# Substitutions in a minibinder against a Streptomyces YlxR domain-containing protein

A leucine on a short strand, flanked in sequence by an arginine and a glycine, stands out at this site on a YlxR domain-containing protein from Streptomyces. It offers a binder a hydrophobic surface right beside a positive charge and polar backbone groups.

The target sequence is: MLSMRCVNCAGTVQDFRRLTDAEKTYVAGQKPKHTRLGAYYRCSREGCLRFQRLGNHKDGGSFPKPETKAPGKDSELEAKAKG

The starting minibinder, with three helices, is: NPPHMNVSDEEMREIILSFAETGNTVQQFRDFLRMNGMSERMIDKYAREFEIARAEVRREHAAQ

Here is the predicted structure of the unmutated complex.
């Protein structure tokens, strides 16, 4: 856990944590080949989606917002997959 | 107060390199360590290590 200023939280100091493997995969798709993914951290504030590189807040972005399910579609799809 | 920043030597080296590679000043690096609860004594130590790393990065860029 490291403290740094969060771009998405109006520049306030927030605790940032290491990325999960899934989060690293997402960031890898946004960055050049051979990017050092271990340099990116995620803001721990509830509801915040910000990731940013240690030492360069301009090198960052936001994880996708969880989608609101369309009425009936995801549940219907899951039921069909089960069988 | 114990330092809030509890990292291994390997992790600290990675942090120093990340700041040095991204063009930070030594004051920006010191401010980051201070924000993370590091004592001034340890900040002085790691700031010297940062300056060595920063100088190496500058030499590499000048050779390109």
């Amino acid at each position: 856990m490291l403290s740094m200023r969060c771009v998405n939280c109006a520049g306030t100091v927030q605790d940032f944590r290491r990325l999960t493997d899934a989060e690293k995969t997402y960031v890898a798709g946004q960055k050049p080949k051979h990017t050092r993914l271990g340099a990116y951290y995620r803001c721990s504030r509830e509801g915040c989606l910000r990731f940013q590189r240690l030492g360069n807040h301009k090198d960052g972005g936001s994880f996708p917002k969880p989608e609101t399910k369309a009425p009936g579609k995801d549940s219907e799809l899951e039921a069909k997959a089960k069988g | 107060n114990p330092p809030h920043m509890n990292v291994s030597d390997e992790e600290m080296r990675e942090i120093i390199l990340s700041f040095a590679e991204t063009g930070n000043t030594v004051q920006q690096f010191r401010d980051f360590l201070r924000m993370n609860g590091m004592s001034e004594r340890m900040i002085d130590k790691y700031a010297r290590e940062f300056e060595i790393a920063r100088a190496e990065v500058r030499r590499e860029h000048a050779a390109q």

That leucine is target L54. Every structure and outcome here is computed, and none is measured. Each design is compared with its parent, the best design up to that point.

## F19R

Binder F19, in helix 1, rests against target L54 and G55. In which direction does F19R move binding?

Sharply downward, according to the prediction. The design finds no reliable placement on the target. Arginine probably makes a poor replacement for an aromatic ring lying against a leucine.

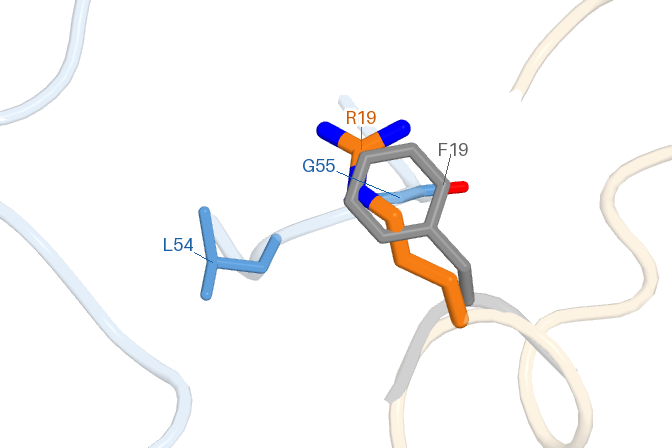
F19R, laid onto the parent's pose near target L54 and G55, with the old side chain gray, the new one orange and target residues blue. Each close-up shows one of several predicted models, with close polar atoms joined by dashes; the text counts only contacts that most of the models share.

## T22N

Binder T22, in helix 1, touches target R53 and N56. Is T22N worth making?

Probably, yes: a large gain in binding is predicted. N22 hydrogen-bonds to target R53 and the backbone of L54. Its amide seems to reach polar partners that the shorter threonine does not. T22N is carried forward.

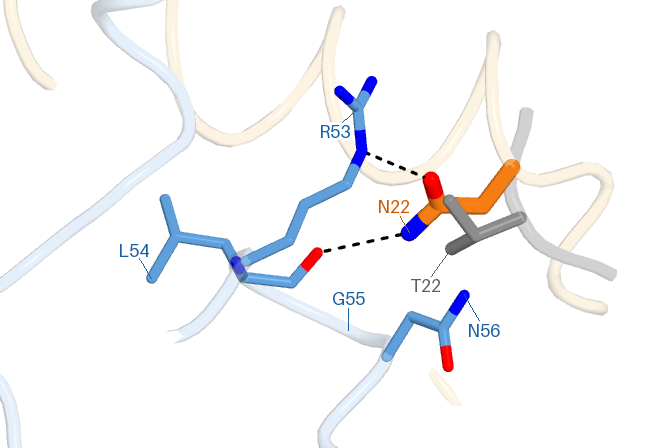
T22N beside target R53, L54, G55 and N56.

## R54K

Binder R54, in helix 3, has no lasting contact with the target. Does R54K improve binding?

No, it is predicted to be roughly neutral. K54 also stays clear of the target, so exchanging positive side chains here probably matters little. The parent keeps R54.

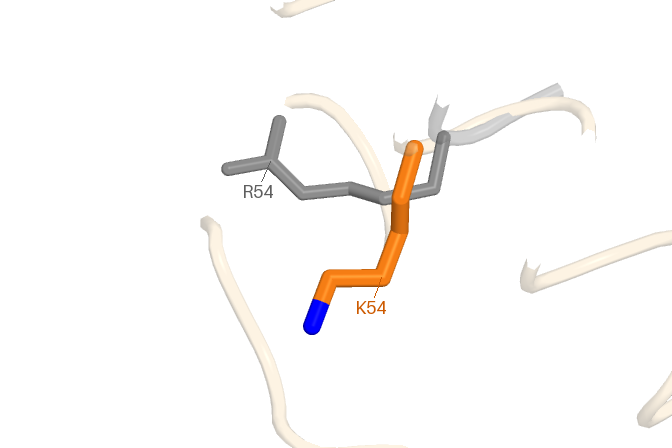
Binder R54K, with no target residue near enough to draw.

## E11Q

Binder E11, in helix 1, lies against target R18 and forms a salt bridge with it. How would you describe the impact of E11Q?

Positive, most likely: modelled binding improves. Q11 stays against target R18 and hydrogen-bonds to Y41, while binder N36 gains contact with target L2. These additions may outweigh the lost salt bridge. E11Q joins T22N in the parent.

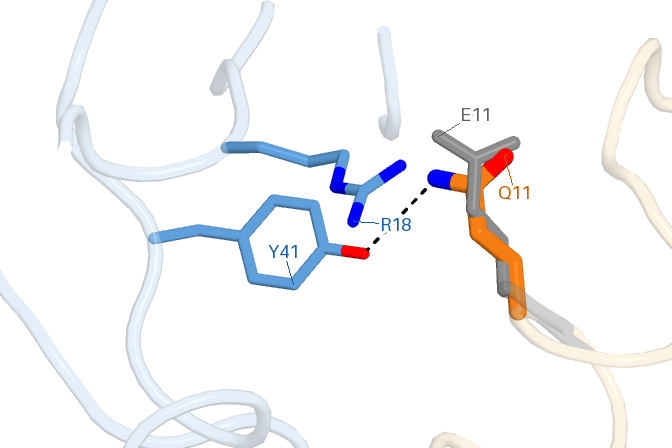
E11Q beside target R18 and Y41.

## N24Q

Binder N24, in the loop after helix 1, sits against target G55 and hydrogen-bonds to its backbone. Which way does binding go with N24Q?

Downward, with a large predicted loss. Q24 keeps the hydrogen bond but loses the packing, although binder F32 gains contact with target M4. The extra methylene may prevent a close fit against the glycine.

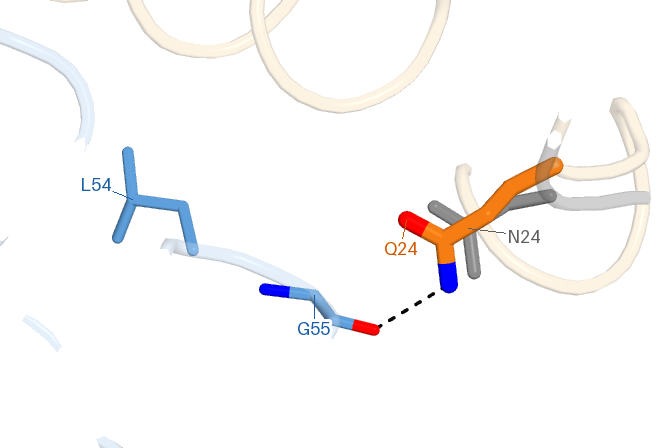
N24Q near target L54 and G55.

## F32Y

Binder F32, in helix 2, packs against target L2 and L54. Is F32Y worth trying?

Probably not; binding is predicted to fall steeply. Y32 only grazes target L2, S3, M4 and L54. Binder M35 gains target M4, but binder N24 and N36 lose their packing on target G55 and L2, respectively. The hydroxyl may be hard to accommodate in this nonpolar spot.

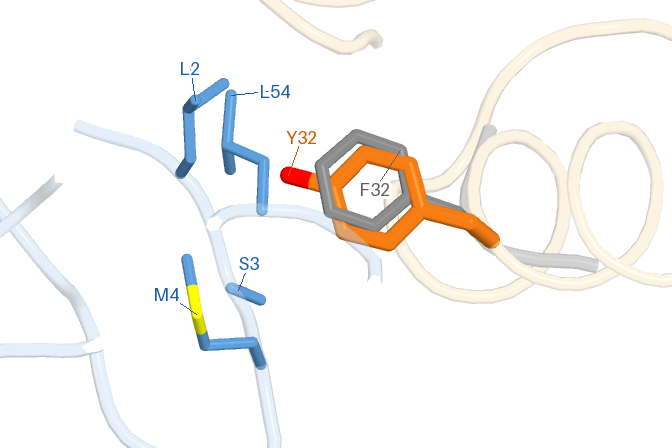
F32Y among target L2, S3, M4 and L54.

## N22S

Binder N22 hydrogen-bonds from helix 1 to target R53 and the L54 backbone. Does N22S improve binding?

No, it makes predicted binding worse. S22 bonds only to R53. Elsewhere, binder M35 gains target M4, but packing is lost between binder L17 and E21 and target R36, and between binder F32 and target L54. Serine, like threonine, appears too short to bridge the arginine and the backbone.

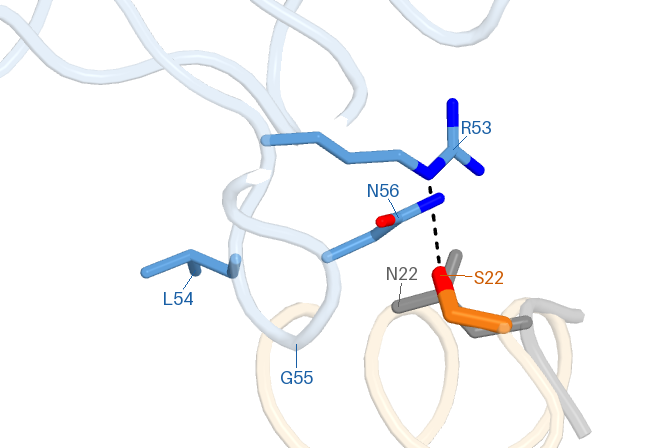
N22S beside target R53, L54, G55 and N56.

## E14Q, I15W and M35L

In binder helix 1, E14 touches target G38, and I15 touches target L2 and L54. Binder M35, in helix 2, meets target S3 and V13. What impact do E14Q, I15W and M35L have together?

Strongly negative, the prediction suggests. No dependable bound arrangement emerges. Tryptophan could crowd the target's leucines, but no single substitution can be blamed.

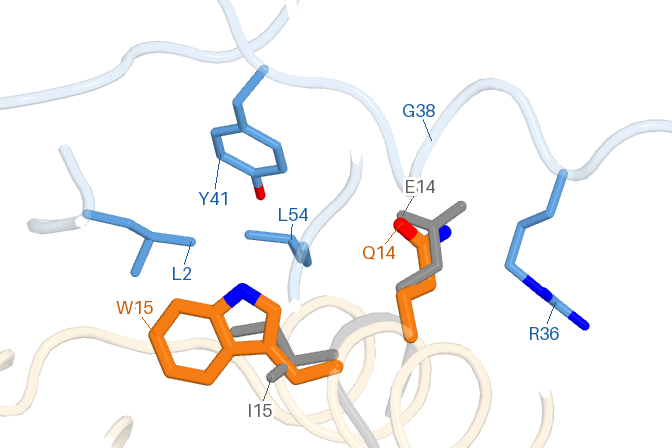
I15W and E14Q, laid onto the parent's pose near target L2, R36, G38, Y41 and L54.

## F32W

The parent still has F32 in helix 2, against target L2 and L54. Is F32W worthwhile?

Probably not; binding is expected to fall. W32 keeps target L2 and hydrogen-bonds to the S3 backbone, but leaves L54. Binder E14 and M35 gain target R36 and M4, respectively, while binder N24 and N36 lose the same packing as with tyrosine. Both larger, more polar rings may unsettle their neighbors.

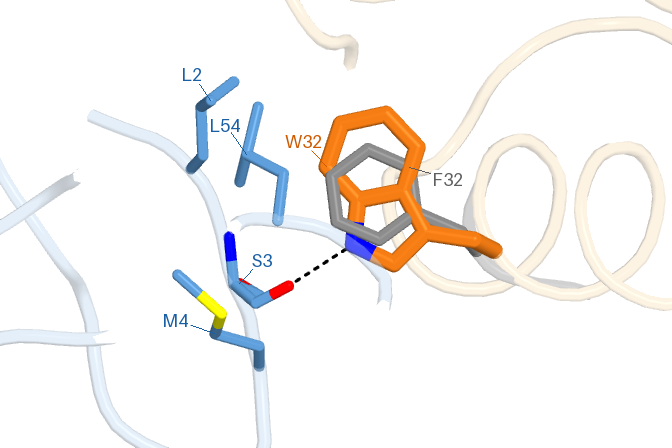
F32W among target L2, S3, M4 and L54.

## L17V

Binder L17, in helix 1, leans on target R36. Does L17V strengthen binding?

No, modelled binding weakens. V17 still touches R36, but binder I15 loses target L54. Valine branches close to the backbone and suits helices less well than leucine, which may alter how helix 1 sits.

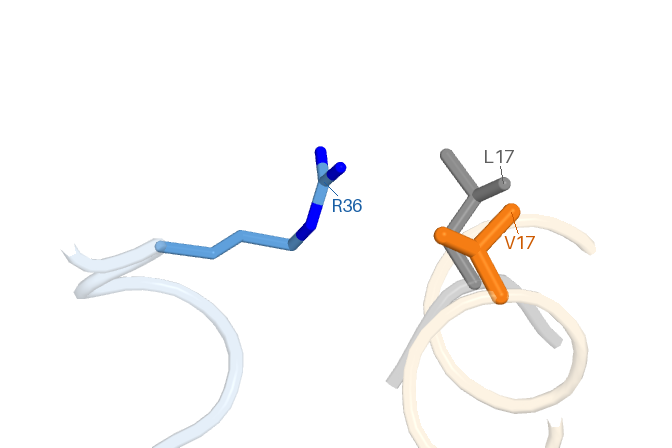
L17V beside target R36.

## N22P

Binder N22 links helix 1 to target R53 and the L54 backbone. How would you describe the effect of N22P?

Most likely very negative for predicted binding. P22 holds no steady contact. Binder Q11 loses its bond to target Y41, and binder E21 lets go of target R36, despite new packing by binder E21 on target R53 and binder M35 on target M4. Proline cannot donate hydrogen bonds and probably distorts the helix.

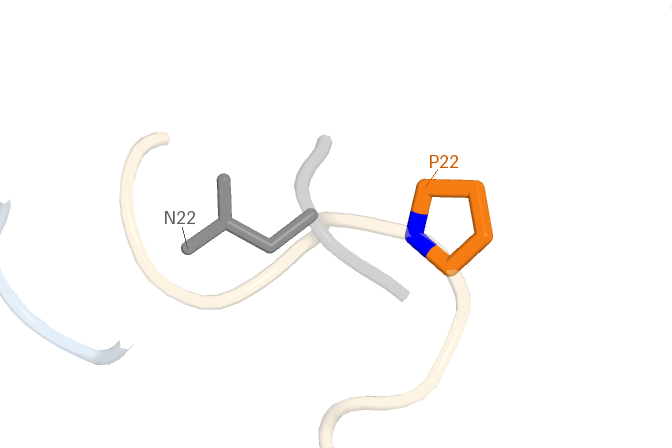
N22P, with the parent laid onto the new pose and no target residue near enough to draw.

## Q11E, E51M and H61Q

Binder Q11, in helix 1, touches target R18 and hydrogen-bonds to Y41. Binder E51 and H61, in helix 3, make no regular target contact. In which direction do Q11E, E51M and H61Q move binding?

In neither: predicted binding stays about the same, and the parent is retained. E11 regains its salt bridge with target R18 in place of the Y41 bond, and binder E14 touches target R36. M51 and Q61 remain off the interface. The contacts do not explain why reversing E11Q costs nothing in this combination.

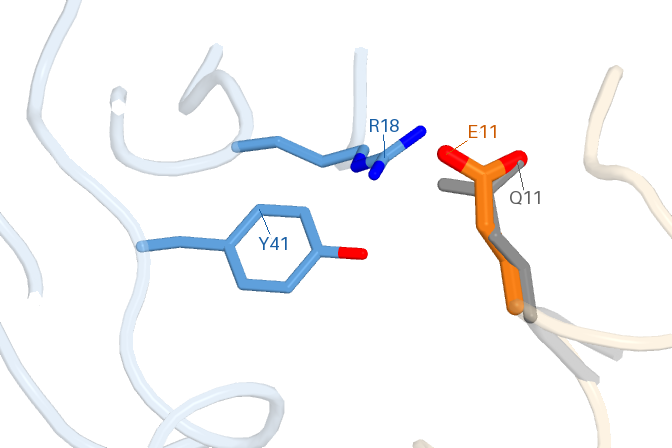
Q11E beside target R18 and Y41.

## E21D

Binder E21, in helix 1, forms salt bridges with target R36 and R53 and lies along R36. Is E21D worth making?

Probably not; a large drop in binding is predicted. D21 keeps the salt bridges but loses the packing. Charge alone seems insufficient, and glutamate's extra length may allow a better fit.

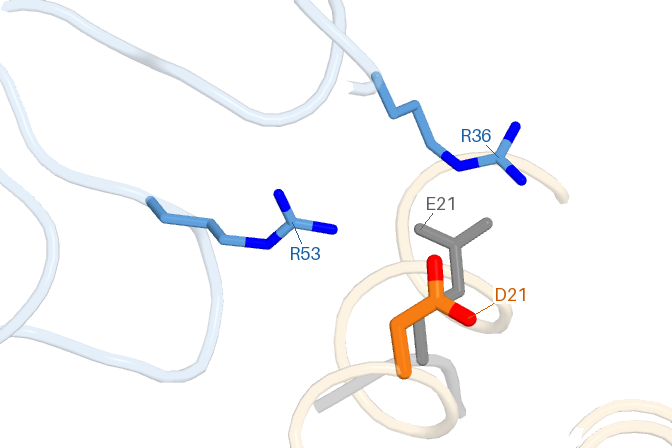
E21D with target R36 and R53.

## N36V

Binder N36, in helix 2, contacts target L2 and S3 and hydrogen-bonds to the S3 backbone. Does N36V improve binding?

No, computed binding is much worse. V36 touches the same residues without the hydrogen bond, probably leaving a target backbone group covered but unpartnered.

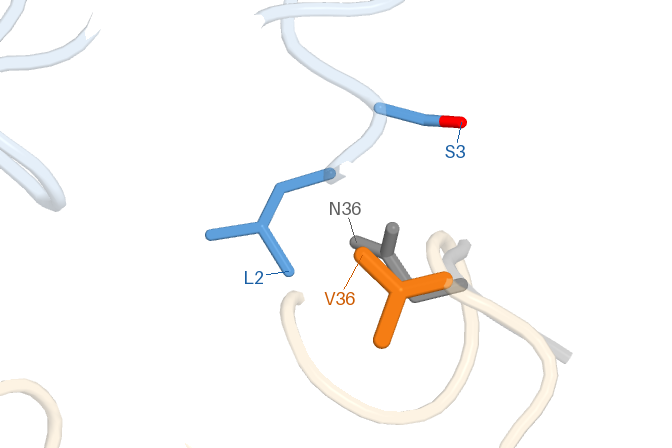
N36V beside target L2 and S3.

## L17D, N22W and N24L

In binder helix 1, L17 touches target R36, and N22 bonds to target R53 and L54. Binder loop residue N24 holds target G55. What is the impact of L17D, N22W and N24L together?

Heavily negative, by prediction. The binder adopts a different pose, with D17 out of contact. W22 meets target A22, E23, Y26, F63, P64 and P66, and binder L24 meets the same prolines. Trading hydrogen-bonding amides for hydrophobic groups may favor this other patch, though the individual effects cannot be separated.

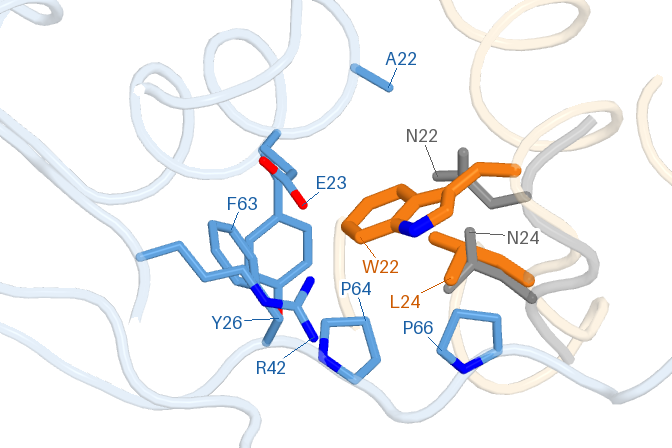
N22W and N24L, with the parent laid onto the new pose, near target residues including Y26, F63, P64 and P66.

## E14Y, L17Y and N36L

Binder E14 and L17, in helix 1, touch target G38 and R36, respectively. Binder N36, in helix 2, touches target L2 and S3 and bonds to the S3 backbone. Which way does binding go with E14Y, L17Y and N36L?

Far downward in the prediction, which yields no trustworthy pose. Losing the backbone bond may hurt, as it seems to with N36V, and the tyrosines may add crowding, but neither cause is isolated.

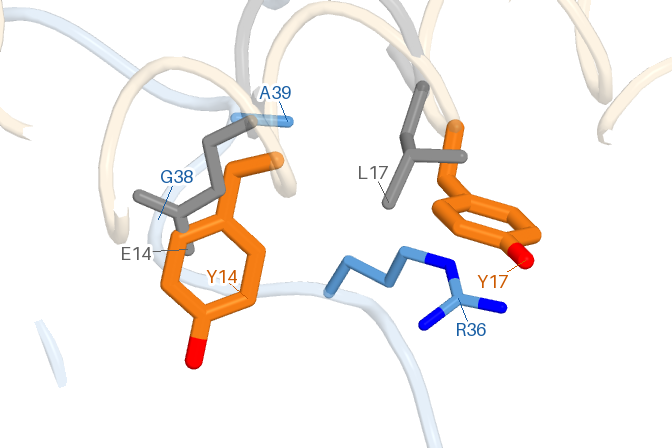
E14Y and L17Y near target R36, G38 and A39.

## Q11E, E14D and V26E

In binder helix 1, Q11 contacts target R18 and Y41, and E14 touches target G38. Binder V26, in helix 2, has no stable target contact. Are Q11E, E14D and V26E worth making together?

Probably, yes: a gain in binding is predicted. D14 forms a salt bridge with target R18 and both packs against and hydrogen-bonds to Y41. Binder E11 bonds to the target's M1 backbone and touches L2 and Y41, while binder E26 stays out of contact. Binder V7 gains target L2, binder I15 loses target L54, and binder F32 trades target L2 and L54 for M4.

D14 may take over R18 and free E11 to reach the target's N terminus, but the credit belongs to the combination. All three substitutions are kept.

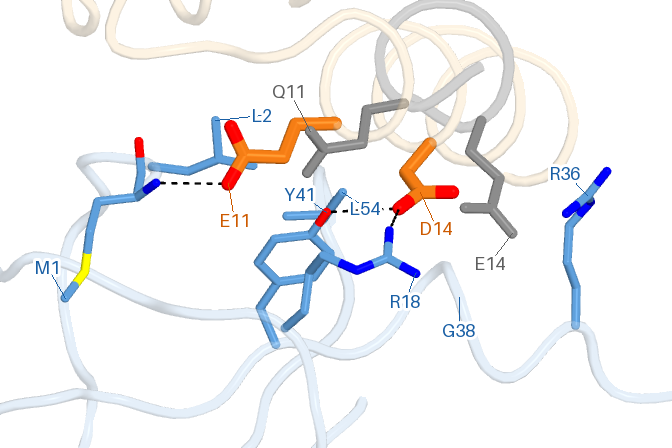
E14D and Q11E among target residues including M1, L2, R18 and Y41.

## The resulting design

The best design carries E14D, T22N and V26E, with position 11 back at its original glutamate. It is predicted to bind far better than the start, and its interface is modelled with confidence.

Its sequence is: NPPHMNVSDEEMRDIILSFAENGNTEQQFRDFLRMNGMSERMIDKYAREFEIARAEVRREHAAQ

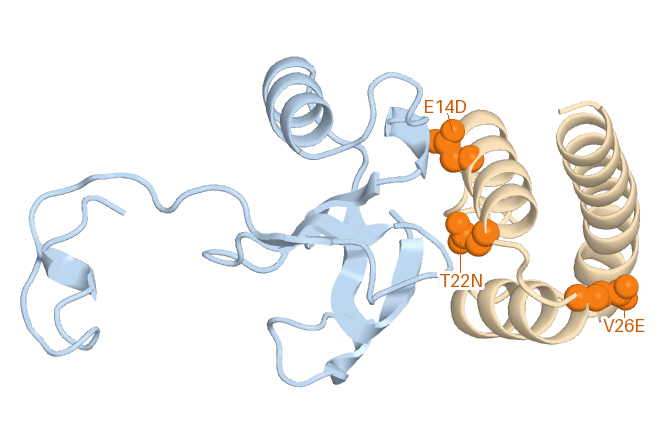
The final complex, with the target pale blue, the binder pale orange and side chains that differ from the start as orange spheres.

## What this target wants from a binder

The predictions favor asparagines that meet the target's backbone: binder N22 at target L54 (also bonding to R53), binder N24 at target G55, and binder N36 at target S3. Every alternative tried at these positions fares worse, even glutamine at 24.

They also favor acids of suitable length opposite the target's arginines. Binder position 21 prefers glutamate to aspartate against target R36 and R53. Around target R18 and Y41, the best design uses binder E10, E11 and D14, although the preference at 11 depends on the accompanying substitutions.

For nonpolar packing, the predictions favor binder F19 against target L54 and G55, binder L17 along target R36, and binder F32 by the target's N-terminal strand. Binder I15 and M35 also touch that strand, but neither is tested alone.

The substitutions to avoid, on these predictions, are arginine at 19, valine at 17, proline or a short hydroxyl side chain at 22, larger polar rings at 32, and hydrophobic replacements for the backbone-binding asparagines. The designs that alter helix 3, away from the interface, offer no predicted gain.